Designing a minibinder against a carboxymuconolactone decarboxylase-like protein

The target is a carboxymuconolactone decarboxylase-like domain-containing protein from Pseudomonadota.

Target sequence: MTEYCWGAVWGMRRSIGRPADAEVAMLAALNRMHEWELHFRGAIVNGVSRDELKAILNQIAIYCGVPVSVECHRIAKRVFAELDGK

Starting binder: MSEEEMIEKLEKIREKFEKRASKLTDKFLDDDDDDDDDDIEEEFVRQLEKAHREFRKKVLKVLLS

All structures here are predicted, and every effect on binding is judged from those models rather than measured.

Q: Should the binder mutant R14->Y/S22->R/E41->M/F44->T bind worse than the starting design?

A: Yes, it is predicted to be far worse. In the starting design, binder R14 hydrogen-bonds to target Y63, S22 has a backbone hydrogen bond with target N58, E41 forms a salt bridge with target R74, and F44 rests on target V70 and H73. The mutant cannot be placed reliably, so its contacts are unknown. The starting design remains the template, the best design so far, on which each mutant is built.

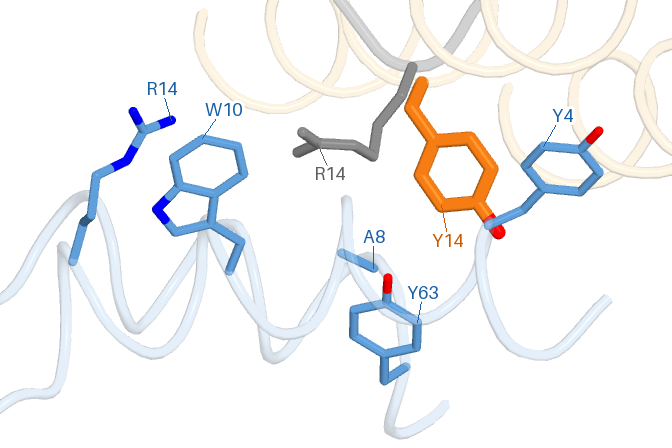
Binder R14->Y near target W10, R14 and Y63, with the old side chain in gray, the new one in orange and target residues in blue. Each close-up shows one of several predicted models, with close polar atoms joined by dashes; the text follows the consensus of the predictions, so the two can differ.

Q: Would R14->Y/F44->L/E49->K/H52->F bind better or worse than the template?

A: Far worse, by prediction. Binder E49 normally lies against target V66, and H52 hydrogen-bonds to the backbone of target A61. A phenylalanine side chain cannot make that bond, and leucine at 44 offers less surface than the ring it replaces. Either could matter, but the model again finds no dependable binding position.

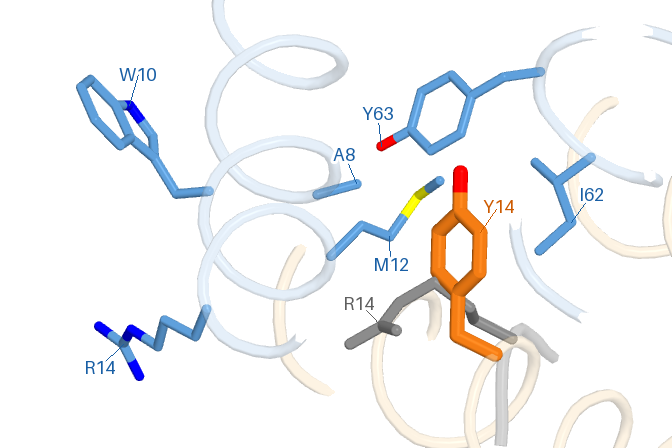
Binder R14->Y with target W10, R14, I62 and Y63.

Q: Suppose E18->V/F44->T/H52->Y is introduced. What happens to binding?

A: It is expected to weaken. Valine cannot keep the salt bridge from binder E18 to target R14, and the new contacts are too uncertain to read. Every mutant so far removes binder F44, which hints that its ring is useful, though other replacements always accompany that change.

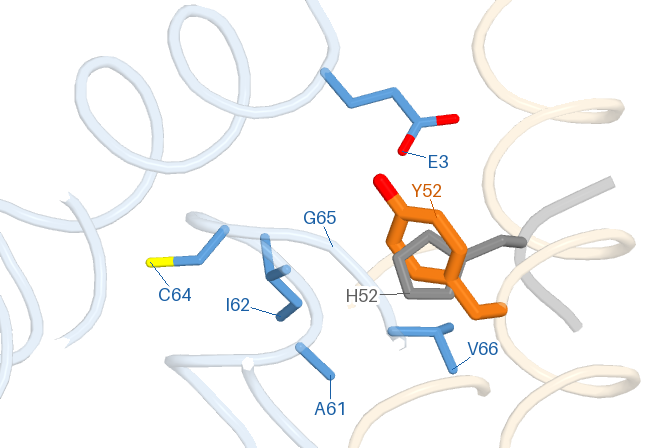
Binder H52->Y beside target A61, I62 and V66.

Q: Is F17->L/E41->I a gain, a loss or neutral for binding?

A: Neutral in the prediction, so the template stays. Binder L17 covers target I62 as the phenylalanine does. Binder I41 gives up the salt bridge to target R74 and the contact with target V70, and leans against the arginine instead. New contacts elsewhere, such as binder T25 against target L57, may compensate.

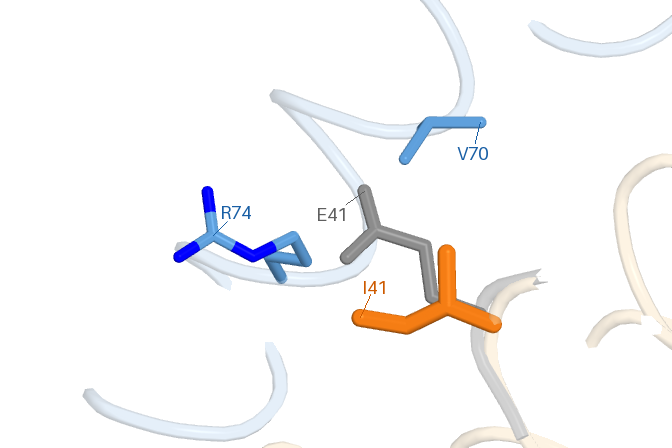
Binder E41->I with target V70 and R74.

Q: Is R14->E/E41->D an improvement over the template?

A: Yes, a predicted improvement, and both replacements enter the template. Binder R14 sits close to the target's own R14, putting like charges together. Glutamate plausibly relieves that repulsion while keeping the hydrogen bond to target Y63, although contact with target W10 goes. The shorter binder D41 leaves target V70 but still pairs with target R74. The two contributions cannot be separated.

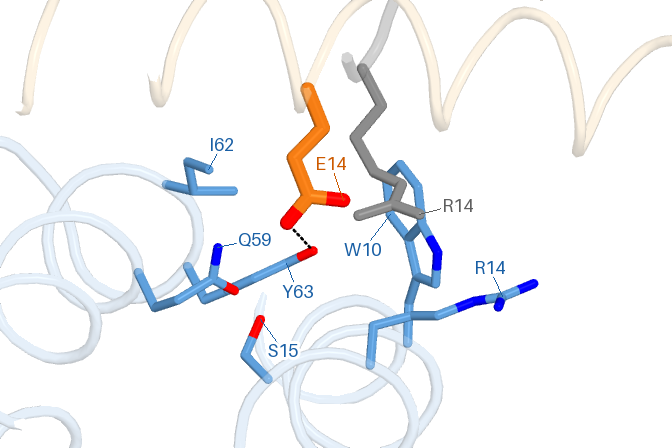
Binder R14->E among target W10, R14, I62 and Y63.

Q: Should we expect E14->Q/D26->S/L29->F/E49->R to bind worse than the template?

A: Yes, modelled binding is worse. Binder F29 reaches target L57 and A76 in addition to the leucine's partners, and R49 still meets target V66. However, binder S26 loses the salt bridge to target K54, and Q14 trades the hydrogen bond with target Y63 for contact with target I62. Those polar losses may outweigh the extra packing.

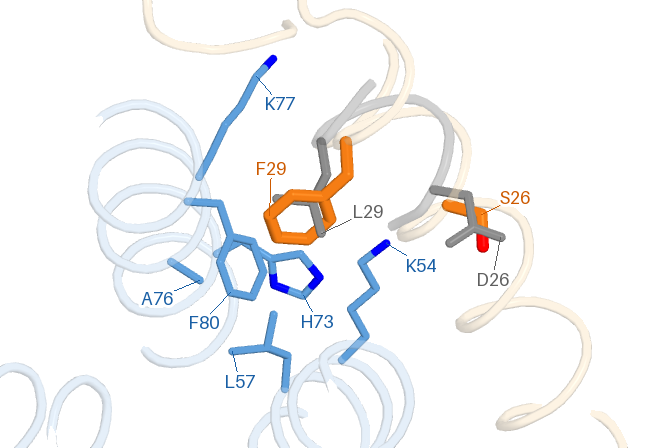
Binder L29->F and D26->S with target K54, L57, A76, K77 and F80.

Q: Would the mutant E18->L/F28->Y/L29->F/L48->Y bind the target better or worse than the template?

A: Better, the prediction says, and this mutant becomes the template. Where binder L48 touches only target V66, Y48 also lies against target N58, A61 and H73 and hydrogen-bonds to target N58 and S69. A ring tipped with a hydroxyl suits such a partly polar surface.

Binder F29 again extends to target L57 and A76. Binder L18 exchanges a hydrogen bond to target Q59 for packing along target N58, Q59 and I62, while binder Y28 keeps target H73 and K77 but leaves R74. The credit belongs to the set.

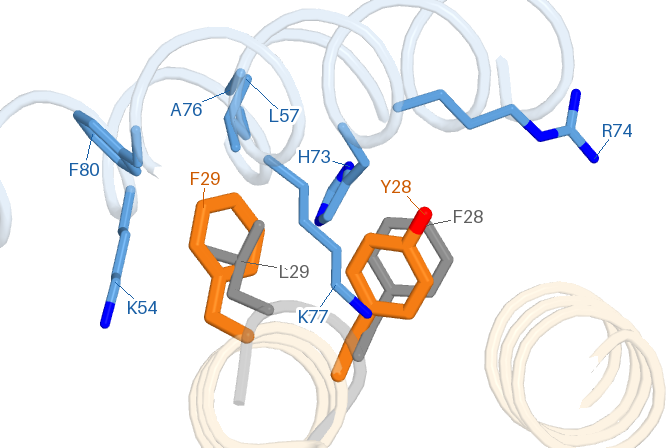
Binder L29->F and F28->Y against target L57, H73, A76, K77 and F80.

Q: What would happen to binding with E14->F/F29->A?

A: It is predicted to weaken sharply, and no trustworthy arrangement of the complex emerges. Alanine is too small to cover the patch around target L57, A76 and F80 as binder F29 does, and phenylalanine at 14 cannot keep the hydrogen bond to target Y63. Either loss could be responsible.

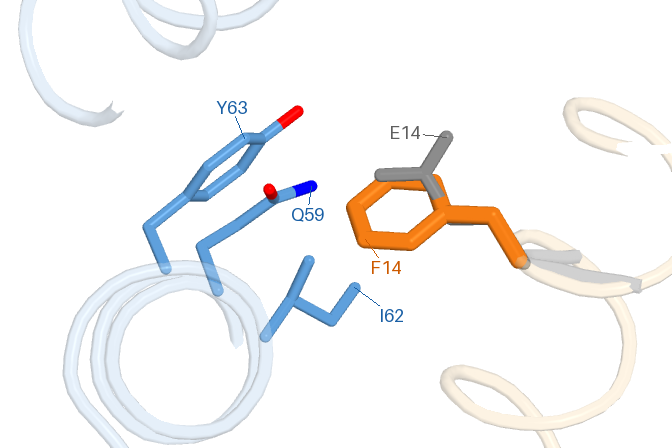
Binder E14->F, overlaid on the template's pose, near target Q59, I62 and Y63.

Q: How should S22->G/R56->M be labelled: gain, loss or neutral?

A: Neutral, as modelled, and neither replacement is kept. Binder position 22 only grazes target N58 with either residue, and position 56 has no lasting contact before or after. A salt bridge appears between binder D32 and target K86 without evident net benefit.

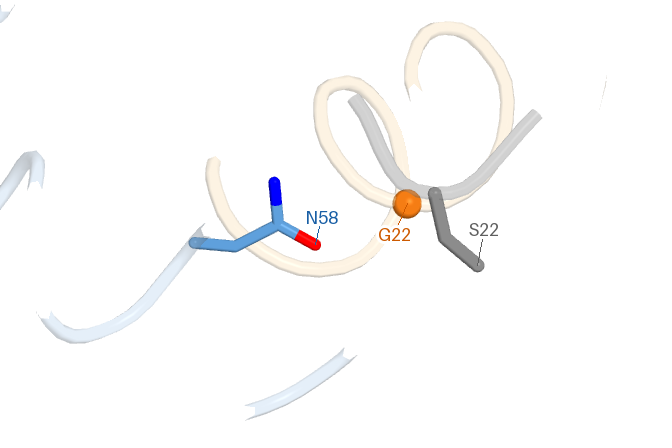
Binder S22->G next to target N58.

Q: Does K9->G/E42->R/F55->Y improve on the template?

A: Yes, predicted binding improves, and all three are carried forward. Binder positions 9 and 42 have no stable contact with the target in either form, and Y55 merely brushes target I62, where F55 packs against it. The contacts do not explain this gain.

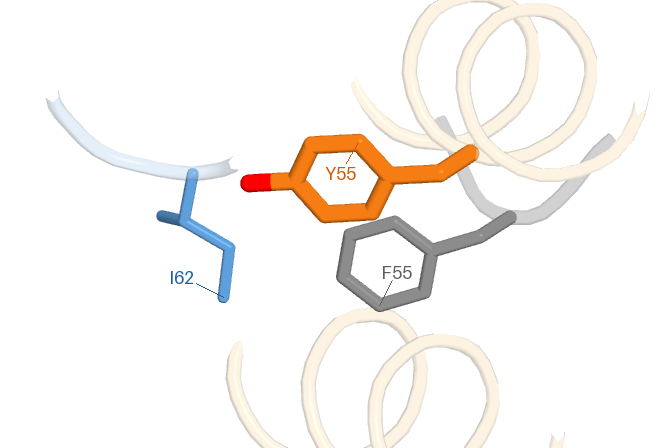
Binder F55->Y next to target I62.

Q: Is E15->A/Y48->L likely to bind worse than the template?

A: Yes, it is computed to be worse. Returning binder position 48 to leucine removes the hydrogen bonds to target N58 and S69 and the packing on target N58, A61 and H73, leaving only V66. Binder H52 also loses its packing against target A61. Position 15 of the binder holds no steady contact, so suspicion falls on losing the tyrosine.

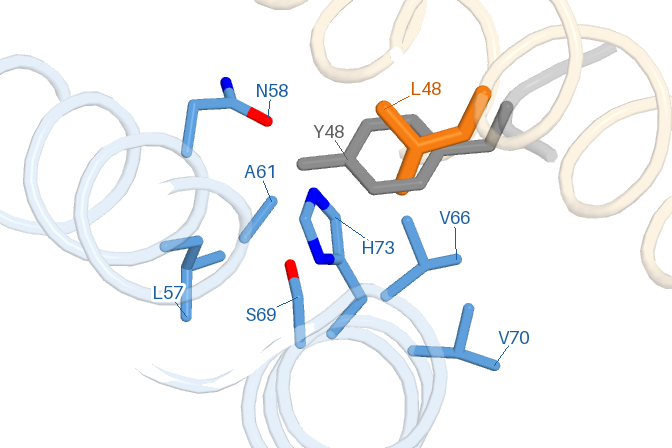
Binder Y48->L among target N58, A61, V66, S69 and H73.

Q: Would E15->A alone bind better or worse than the template?

A: Neither; the prediction is about the same, and the template stands. Neither glutamate nor alanine engages the target here. This is an informative control, because it points to Y48->L as the cause of the previous loss.

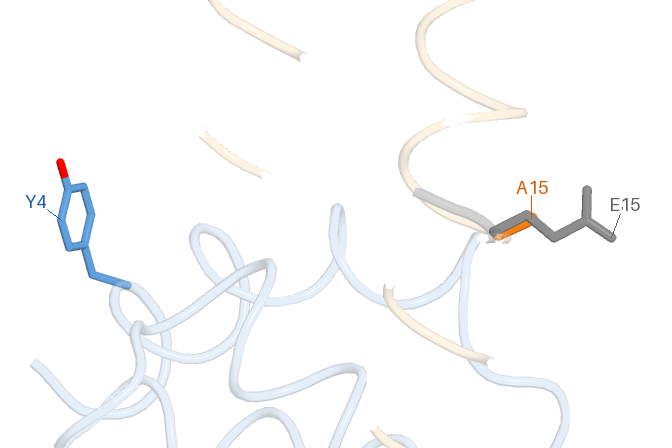
Binder E15->A with target Y4.

Q: Suppose the binder carries E11->M/D26->Q/F29->L/E49->Y. How does binding respond?

A: It probably weakens, according to the model. Binder Q26 lacks the charge for a salt bridge with target K54, and L29 no longer reaches target L57. Binder Y49 settles against target V66 and P67, apparently without making up the difference, while position 11 stays out of the interface.

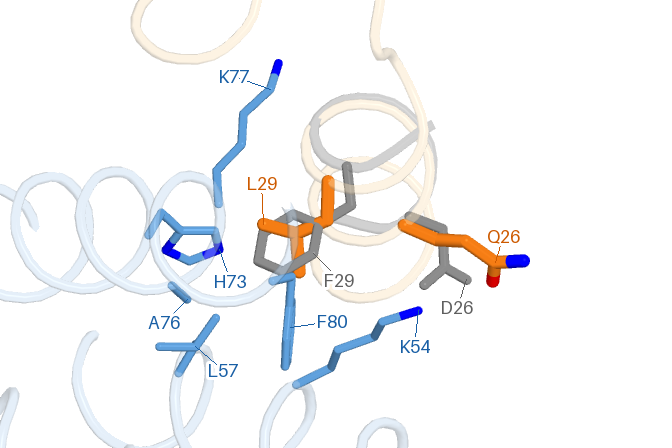
Binder F29->L and D26->Q with target K54, L57, A76 and F80.

Q: Does I40->S count as a gain, a loss or neutral?

A: It is predicted to be neutral and is not adopted. Binder I40 only skims target K77, so there seems little to lose when serine drops that contact.

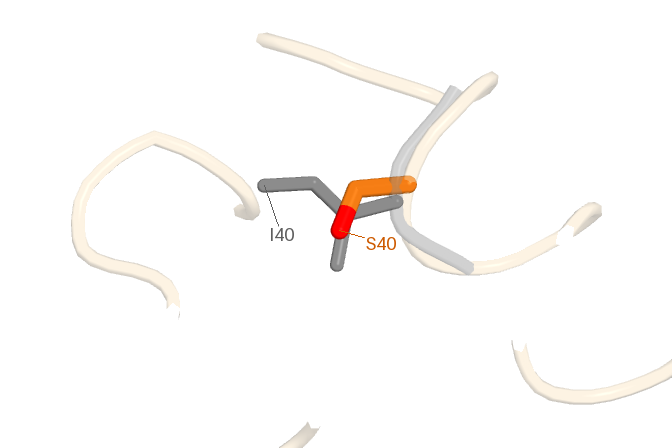
Binder I40->S, with the old binder laid onto the new pose and no target residue close enough to draw.

Q: Is A21->M/F29->Y/D41->E a step up from the template?

A: No, it is a large predicted step backward. Binder M21 still meets target N58, and E41 keeps the salt bridge to target R74. Binder Y29, however, leaves target L57 and hydrogen-bonds to target H73. That histidine also gains a bond to binder Y48 and loses its bond to binder T25. The added hydroxyl may disturb a well-arranged polar network, although the longer side chains at 21 and 41 could share the blame.

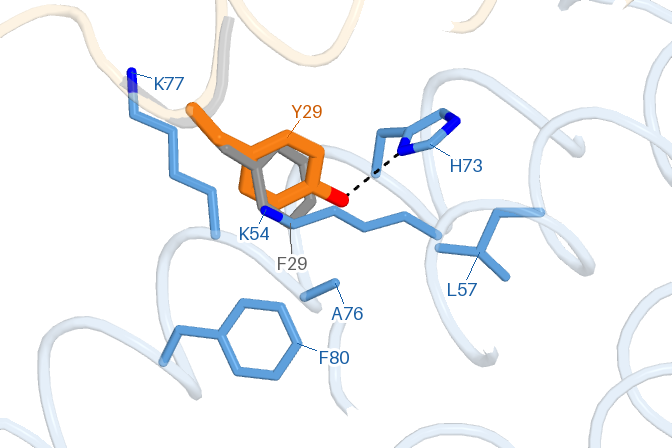
Binder F29->Y with target L57, H73, A76 and F80.

Q: Should L60->M bind worse than the template?

A: No, it is predicted to bind better, and it joins the template. Position 60, on the binder's second helix, makes no persistent target contact as leucine or methionine. The gain belongs to this single replacement, but the contacts offer no reason for it.

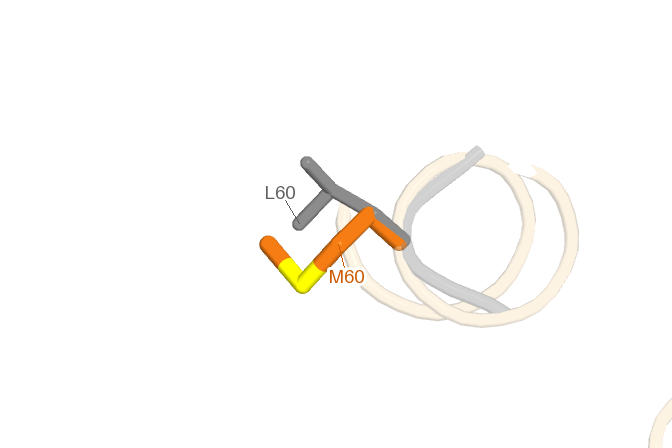
Binder L60->M, with the old binder superimposed on the new pose and no target residue near enough to show.

Q: Would Y28->N/D31->E/I40->W/F44->Q bind better or worse than the template?

A: Far worse in the model. Binder N28 keeps a backbone hydrogen bond with target K77 but loses the ring's packing on target H73 and K77. Binder Q44 lets go of target H73, E31 loses the backbone bond with target K77, and D41 parts from target R74. Binder W40 finds target V70 and H73, which apparently cannot offset so much.

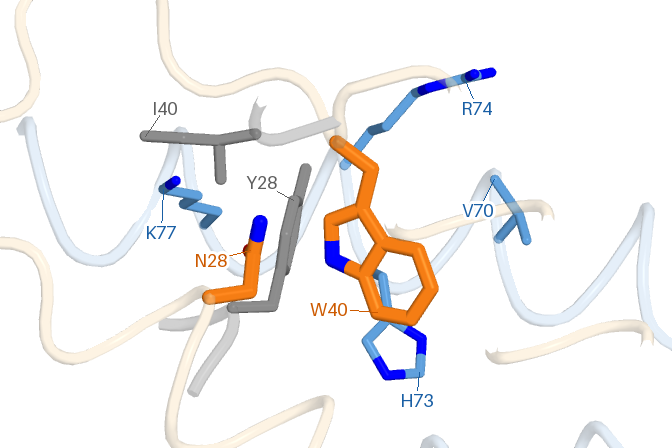
Binder Y28->N and I40->W with target V70, H73, R74 and K77.

The best design overall is the template that gains M60, and its predicted binding is far better than that of the start. It carries K9->G/R14->E/E18->L/F28->Y/L29->F/E41->D/E42->R/L48->Y/F55->Y/L60->M.

Final binder: MSEEEMIEGLEKIEEKFLKRASKLTDKYFDDDDDDDDDDIDREFVRQYEKAHREYRKKVMKVLLS

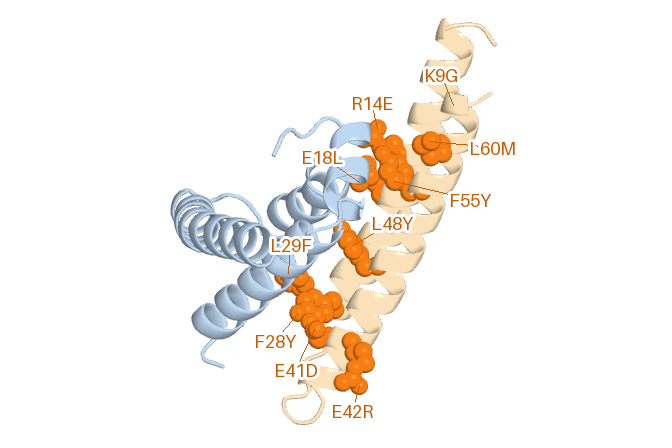
The final complex, with the target in pale blue, the binder in pale orange and side chains that differ from the start as orange spheres.

On the binder's first helix, the predictions favor hydrophobic side chains at 17 and 18 against target I62, an aromatic ring at 28 over target H73 and K77, and phenylalanine at 29 against target L57, A76 and F80. Binder T25 adds hydrogen bonds to target N58 and H73. On the second helix, tyrosine at 48 has the clearest support, combining ring packing with hydrogen bonds to target N58 and S69. It is flanked by binder F44 on target H73, V45 on target V70, and H52 bonded to the backbone of target A61.

Around this core, the favored designs meet the target's positive charges with acids: binder D26 with target K54, D32 with target K86 and D41 with target R74, though the last two pairings come or go in neutral mutants. They also have glutamate rather than arginine at binder position 14. The predictions argue against returning binder Y48 to leucine. More tentatively, since these replacements come in groups, they disfavor removing the binder's rings at 28 and 44, neutralizing D26, and either shrinking F29 or giving it a hydroxyl.